Scientist: The target is an IS116/IS110/IS902 family transposase from Clostridium perfringens, possibly a single domain: MNLYIGIDIGKEFNYASFLNEKGVEIDKRFKFKNNYLGFLKFKDNIDKLTYDYNLKSYDVLIGFESTGHYWINIDWFITEKVKYKNSYG

The starting binder is this nanobody: QVQLVESGGGLVQAGGSLRLSCAASGYTSSIVAMGWYRQAPGKERELVAGIIIRTGDAYYADSVKGRFTISRDNAKNTVYLQMNSLKPEDTAVYYCAAVDADDPDNDYWGQGTQVTVSS

Predicted starting complex, target first:
């Protein structure tokens, strides 16, 4: 199974959806703050899902939808700190 | 419903060490991550270190990496910040913060503890 994570980026809050390759929602929509501890909360949720579904890092794809520059902090976090593959919109 | 209490701040000479503690109380079973921020006068609050409570995975700002160590004691609901090789630029109020799985709208914050590093 592949896990696709779509993130709707906001100024203060982000919302993540978790889909398989067929577009079926496999976990609840996830709200987290657009700050570092919020990013850690998000990472912890992804790590639980990858464990539960026996996924490797290359099975996870993260995409963003954003207005302006609010995505820069979470993109840097994902790219530099947690090493999941990401893509834009 | 979570209270955070920092301790361990103080005055120290450059090159010295301090250990900060942050004890969490109240409804703590759903805390997912904790960390330390700092704020120097006239500057914005910045991340210092964070830890995922479930795994113990630790994350650091580049300015403190190799000098500071965050750790946890889940039995005491406490996180620690061991600060070594302190520099005058580390002078700030240090705030403990926590995020909760059941309250996605708010972070919890301590009142802060002053760290002053003299040259």
């Amino acid at each position: 199974m592949n896990l696709y994570i779509g993130i709707d980026i906001g100024k203060e809050f982000n919302y993540a959806s978790f889909l398989n390759e067929k577009g079926v929602e496999i976990d609840k929509r996830f709200k987290f703050k657009n700050n570092y501890l919020g990013f850690l909360k998000f990472k912890d949720n992804i790590d639980k899902l990858t464990y539960d579904y026996n996924l490797k890092s290359y099975d996870v794809l993260i995409g963003f939808e954003s207005t302006g520059h609010y995505w820069i902090n979470i993109d840097w976090f994902i790219t530099e700190k947690v090493k999941y593959k990401n893509s834009y919109g | 419903q979570v209270q955070l209490v920092e301790s361990g701040g103080g005055l120290v000479q450059a090159g010295g060490s301090l250990r900060l503690s942050c004890a969490a109380s109240g409804y703590t079973s759903s805390i997912v991550a904790m960390g330390w921020y700092r704020q120097a006068p006239g500057k914005e609050r910045e991340l210092v270190a964070g830890i995922i409570i479930r795994t113990g995975d630790a994350y650091y700002a580049d300015s403190v990496k190799g000098r500071f160590t965050i750790s946890r004691d889940n039995a005491k609901n406490t996180v620690y910040l061991q600060m070594n090789s302190l520099k005058p630029e580390d002078t700030a109020v240090y705030y403990c913060a926590a995020v909760d799985a059941d309250d996605p709208d708010n972070d919890y914050w301590g009142q802060g503890t002053q760290v002053t590093v003299s040259s």

Where do they meet?

Colleague: Numbering each chain sequentially, the binder covers a helical stretch of the target with hydrophobic Y36, L37 and L40 and charged K41, K43, D44, D47 and K48. Its CDR3 also reaches target F13, K31 and N35. Every structure and outcome here is a computed view of the interface, with no laboratory measurement behind it.

Scientist: Which way does T55A/D107N move binding? Binder T55 in CDR2 grazes target D44, and D107 in CDR3 hydrogen-bonds to target N35.

Colleague: Downward: predicted binding deteriorates, so the starting design remains our template, the best so far. A55 has no steady contact, and N107 only brushes target K33, N35 and L37. The lost hydrogen bond may be responsible, though the mutations cannot be judged separately.

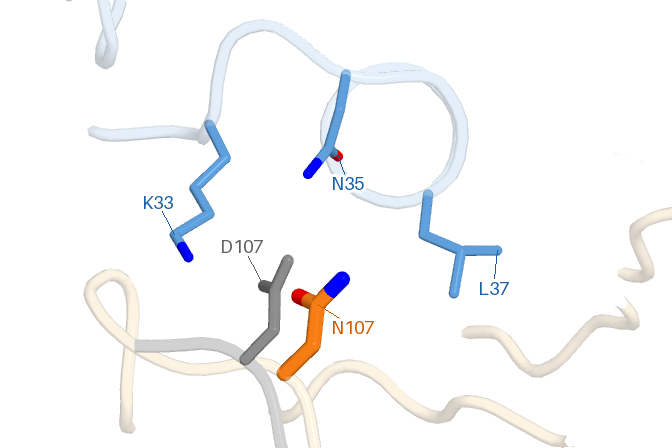
D107N beside target K33, N35 and L37, with the old side chain gray, the new one orange and target residues blue. These views use one predicted model apiece and draw its polar contacts as dashes; the discussion ignores those that don't recur across predictions.

Scientist: Is A33I/P104E an improvement? A33 in CDR1 rests on target L40, and P104 in CDR3 on target K31.

Colleague: Yes, a predicted improvement, and it becomes the template. I33 spans target L37, L40 and K41, while E104 stays against target K31. Binder V32 loses its contacts, but the larger isoleucine plausibly compensates by covering more hydrophobic surface. Glutamate may also suit the nearby lysines.

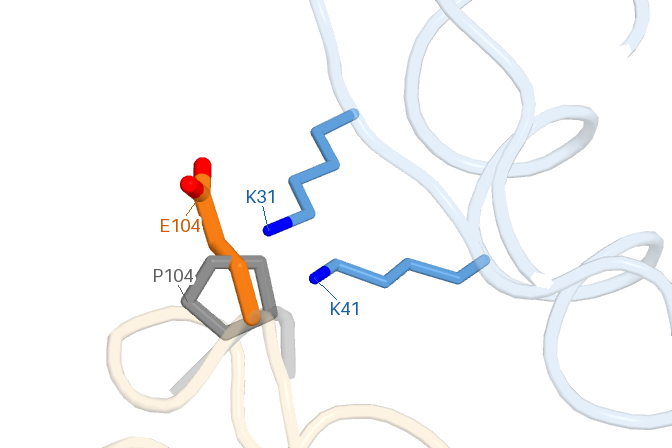
P104E beside target K31 and K41.

Scientist: Does M34A/A101E hold on more tightly? M34 in CDR1 just grazes target L37, as A101 in CDR3 does target K41.

Colleague: Seemingly yes, by the prediction, and both mutations join the template. A34 still only grazes L37, while E101 gains a backbone hydrogen bond to K41. That bond needs no particular side chain, so the benefit may come from loop positioning or added negative charge near the lysine.

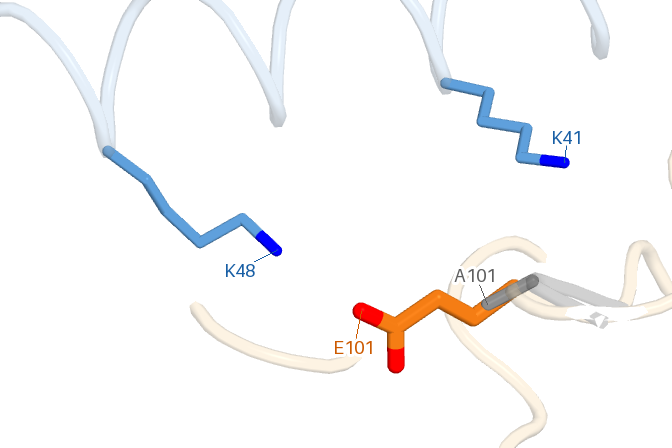
A101E beside target K41 and K48.

Scientist: Is R54N/A97W predicted to beat the template? R54 in CDR2 forms a salt bridge with target D44 and leans on target K48. A97 in CDR3 lightly touches target L37.

Colleague: No, it is a large step backward. The mutant cannot be placed reliably on the target, so its contacts are unknown. Asparagine lacks the charge for that salt bridge, and tryptophan may be too bulky for alanine's space.

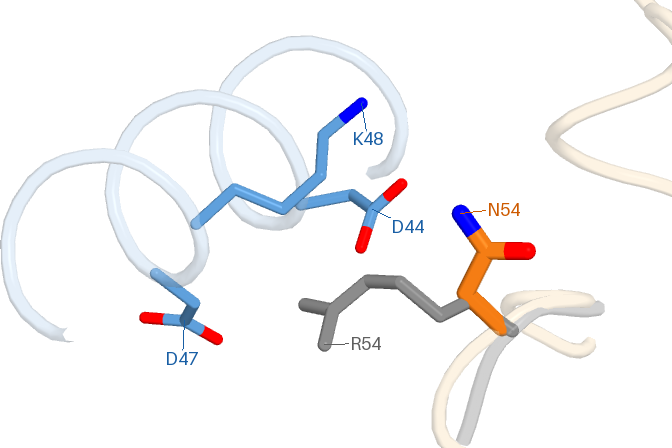
R54N overlaid on the template's pose, with target D44, D47 and K48.

Scientist: In which direction does E101D/D105V shift binding? E101 has its backbone bond to target K41, and D105 in CDR3 lies against target F13 while salt-bridging target K31.

Colleague: Neither: predicted binding is about the same, and the template stays. D101 merely brushes K41, and V105 touches K31 without a salt bridge. New contacts may offset the losses, since binder D102 makes a backbone hydrogen bond to K41 and binder D103 pairs with target K28.

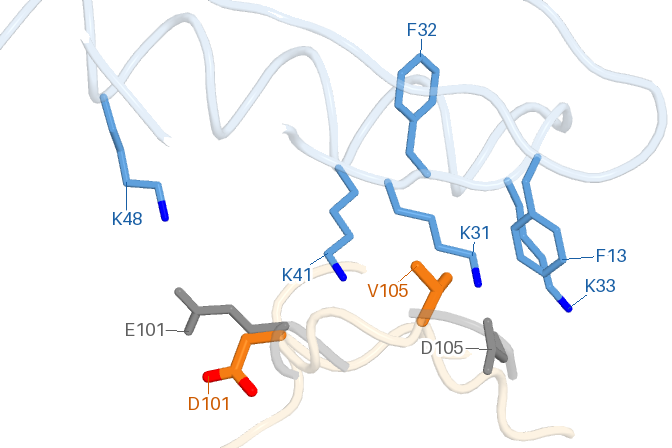
E101D/D105V with target F13, K31, F32, K33, K41 and K48.

Scientist: Does G50A/V99I improve matters? G50 in CDR2 skims target L37 and L40, while V99 in CDR3 sits against target L37 and K41.

Colleague: No, modelled binding is neither better nor worse, so neither mutation is kept. A50 reaches target Y36, and I99 keeps valine's partners. Binder D100 and E101 lose their backbone bonds to K41, which may cancel the added packing.

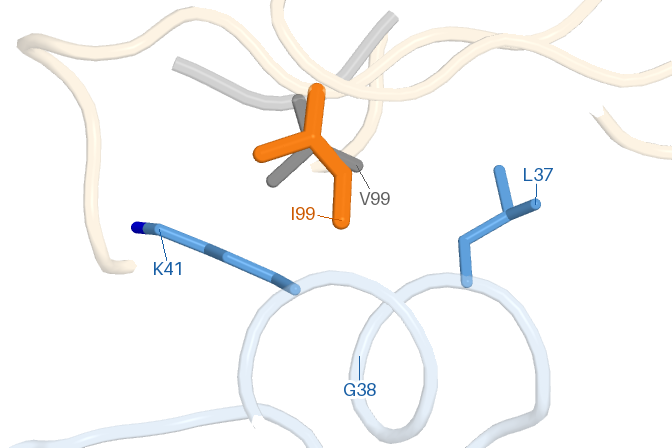
V99I beside target L37, G38 and K41.

Scientist: Does A34I/D107F grip harder? In this template, A34 is in faint contact with target L37, and D107 with target K33 and N35.

Colleague: Seemingly not; its predicted grip loosens. I34 has no steady partner, although F107 settles against K33, N35 and L37. Those contacts do not explain the decline. Perhaps the binder misses aspartate's charge, or a branched residue at 34 disturbs CDR1.

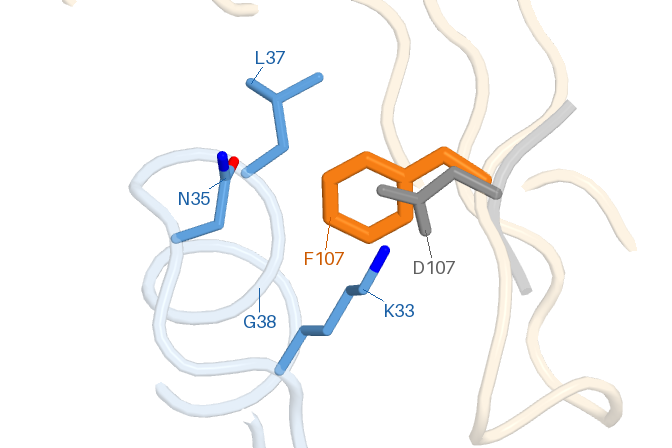
D107F beside target K33, N35, L37 and G38.

Scientist: Is Y59F/D105E expected to outdo the template? Y59 in CDR2 contacts target Y36, L40, K43 and K81, and D105 engages target F13 and K31.

Colleague: No, they are roughly equal, and the template stands. F59 keeps all those partners except K81, and E105 preserves both the F13 contact and the K31 salt bridge. An aromatic ring and a carboxylate apparently go on doing much the same jobs.

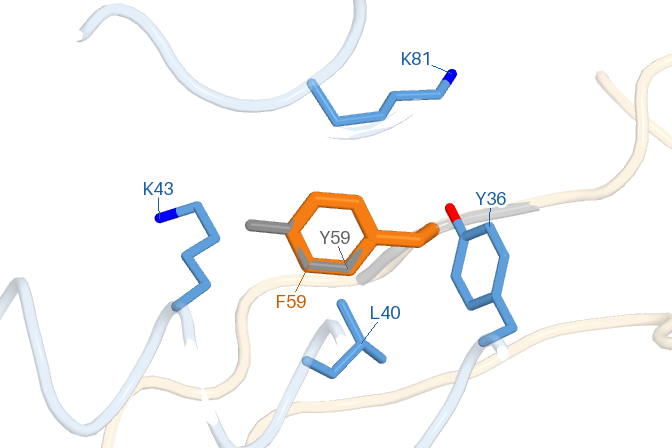
Y59F beside target Y36, L40, K43 and K81.

Scientist: Where does G50F/R54K take binding? G50 lies just within reach of target L37 and L40, and R54 pairs with target D44 alongside target K48.

Colleague: Sharply downward in the prediction, with no trustworthy pose to inspect. Alanine at 50 appears tolerated, but a phenyl ring may crowd the helix. Lysine keeps the charge at 54, yet may not reproduce arginine's reach and hydrogen bonding.

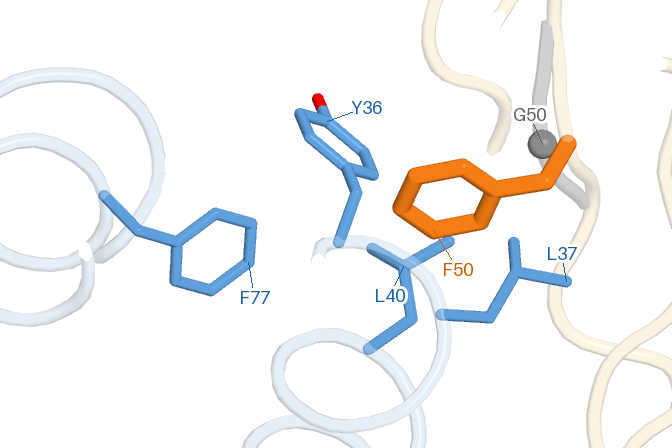
G50F overlaid on the template's pose, with target Y36, L37, L40 and F77.

Scientist: Would I33E/E104W be an improvement? I33 covers target L37, L40 and K41, and E104 rests on target K31.

Colleague: No, a large predicted regression, and the mutant's placement is uncertain. Burying a carboxylate against two leucines is probably costly, because it gives up its surrounding water. Tryptophan at 104 also adds bulk and removes a charge.

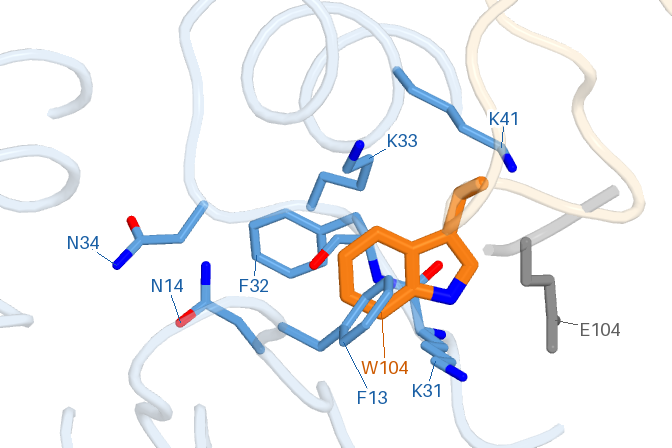
E104W overlaid on the template's pose, with target residues including F13, K31, K33 and K41.

Scientist: Does I52T/D105T cling more tightly? I52 in CDR2 presses against target D44, and D105 meets target F13 and K31.

Colleague: Seemingly not; its computed grip is far looser. T52 scarcely reaches D44, and T105 keeps F13 but loses the salt bridge to K31. The D105V mutant loses that bridge without declining, which casts suspicion on the smaller, more polar residue at 52, though that earlier mutant has compensating contacts.

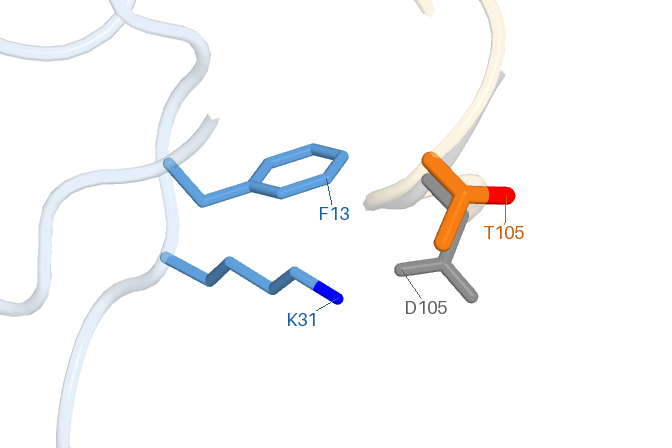
D105T beside target F13 and K31.

Scientist: Is G35Q/I52L predicted to surpass the template? Binder G35 in CDR1 grazes target L37, and I52 sits on target D44.

Colleague: No, it falls far behind, and no dependable pose emerges. Glutamine may not fit where glycine sits. Leucine matches isoleucine in size but branches differently, so shape could matter at 52 as well.

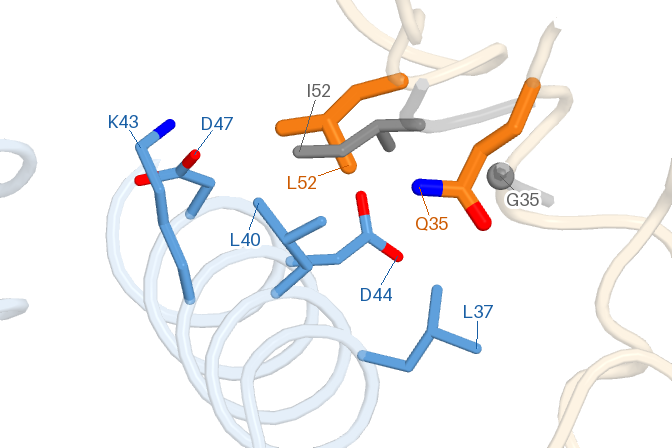
G35Q/I52L with target L37, L40, K43, D44 and D47.

Scientist: Which way does binding go with E104G/D107L? E104 leans on target K31, and D107 brushes target K33 and N35.

Colleague: Downward: predicted binding deteriorates greatly. G104 only grazes target K41, and binder V99 loses its contact there, although L107 nestles against target L37. Removing two acids probably suits this lysine-rich surface poorly, and glycine may make the loop too flexible.

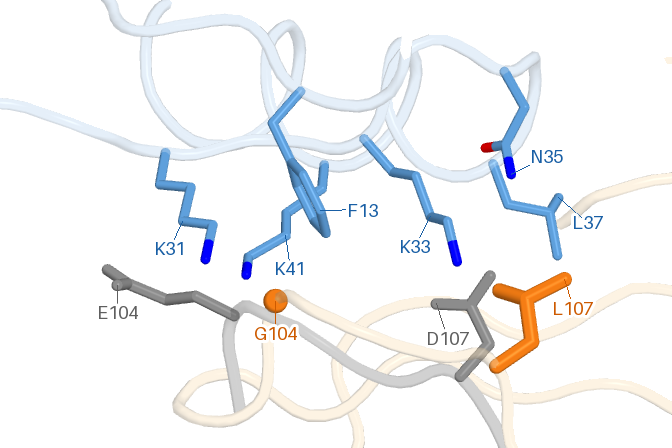
E104G/D107L with target F13, K31, K33, N35, L37 and K41.

Scientist: Does E104P/D105Y represent an improvement? It restores the original proline. Both template acids touch target K31, and D105 also touches target F13.

Colleague: No, a predicted regression. P104 still contacts K31, while Y105 lies against F13 and K31 and hydrogen-bonds to the lysine. With packing preserved, the likely cost is charge, since both acids disappear and a neutral hydrogen bond replaces the salt bridge.

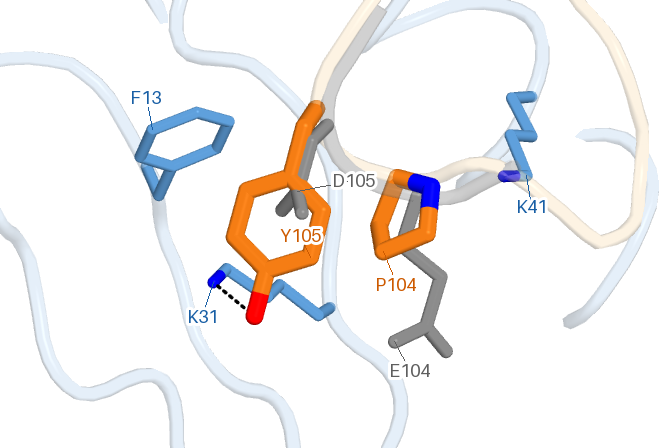
E104P/D105Y with target F13, K31 and K41.

Scientist: Does R54E/D100H hold the target more firmly? R54 bridges to target D44 and touches target K48, while D100 in CDR3 makes a backbone hydrogen bond to target K41.

Colleague: Seemingly not; its modelled hold is much weaker. E54 gains a salt bridge with K48 but puts its negative charge near D44, and H100 hardly touches K41. Turning attraction to D44 into repulsion plausibly outweighs the new pairing.

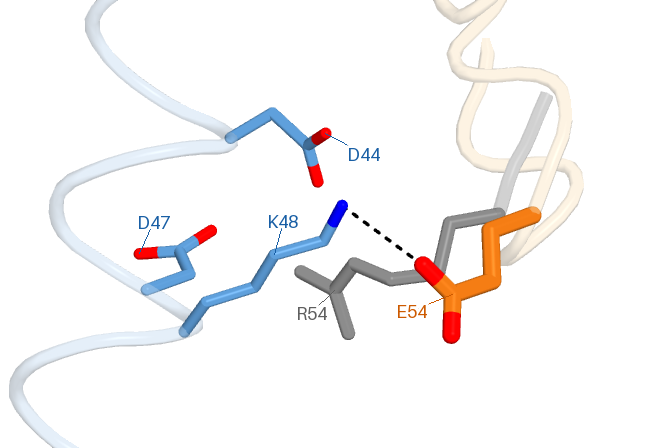
R54E beside target D44, D47 and K48.

Scientist: Is D100F/D102Y expected to improve on the template? D100 has that backbone bond to target K41, and D102 in CDR3 has no steady target partner.

Colleague: Yes, an improvement, and it becomes the template. Neither new ring contacts the target steadily, and binder Y37, V99 and E101 each lose a contact. However, binder I52 now reaches target K43, and R54 hydrogen-bonds to the backbone of target D44. The benefit may be indirect, through a reshaped CDR3, but the contacts do not establish that.

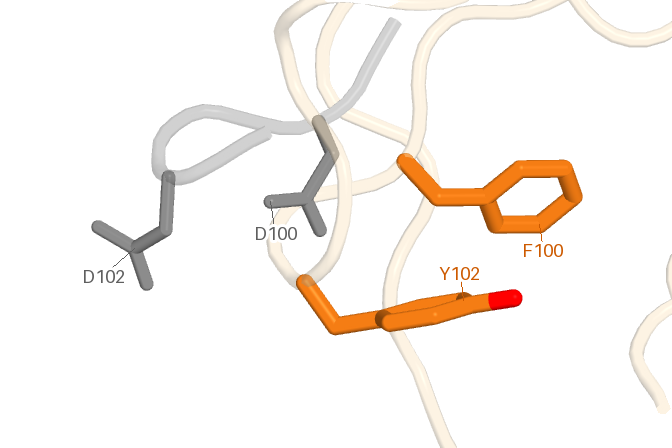
D100F/D102Y, with no target residue close enough to be drawn.

Scientist: Which design comes out best overall?

Colleague: The one carrying A33I/M34A/D100F/A101E/D102Y/P104E: QVQLVESGGGLVQAGGSLRLSCAASGYTSSIVIAGWYRQAPGKERELVAGIIIRTGDAYYADSVKGRFTISRDNAKNTVYLQMNSLKPEDTAVYYCAAVFEYDEDNDYWGQGTQVTVSS

It is predicted to bind far better than the start, with moderate confidence in the interface. In this complex, binder E104 engages target K41 through a salt bridge and a backbone hydrogen bond.

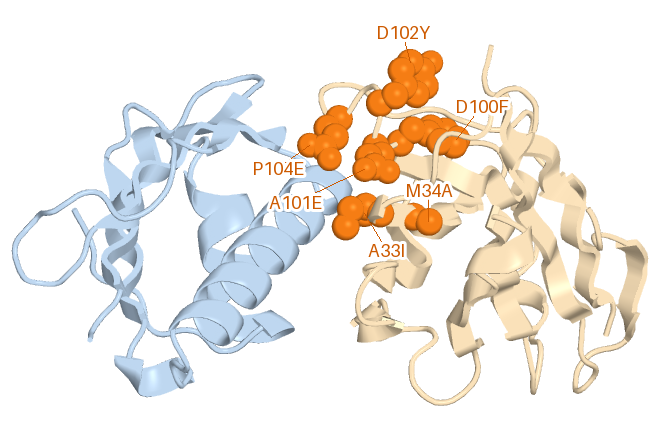
The final complex, with the target pale blue, the binder pale orange and side chains that differ from the start as orange spheres.

Scientist: What does this target want from a binder?

Colleague: The predictions favor a hydrophobic center bordered by complementary charges. Binder I33, L47, I52, Y59 and V99 cover target Y36, L37 and L40. Isoleucine is favored at 33 and 52, while either tyrosine or phenylalanine seems to serve at 59. Around them, the preferred residues are arginine at 54 for target D44, acids at 104 and 105 for target K41 and K31, and aspartate at 107 for target N35.

They discourage polar replacements at binder 33 and 52, bulk at 35, 50 and 97, replacing R54, and trading the acids at 104 or 107 for more packing. Because the mutations come in pairs, each preference for a single position remains an inference.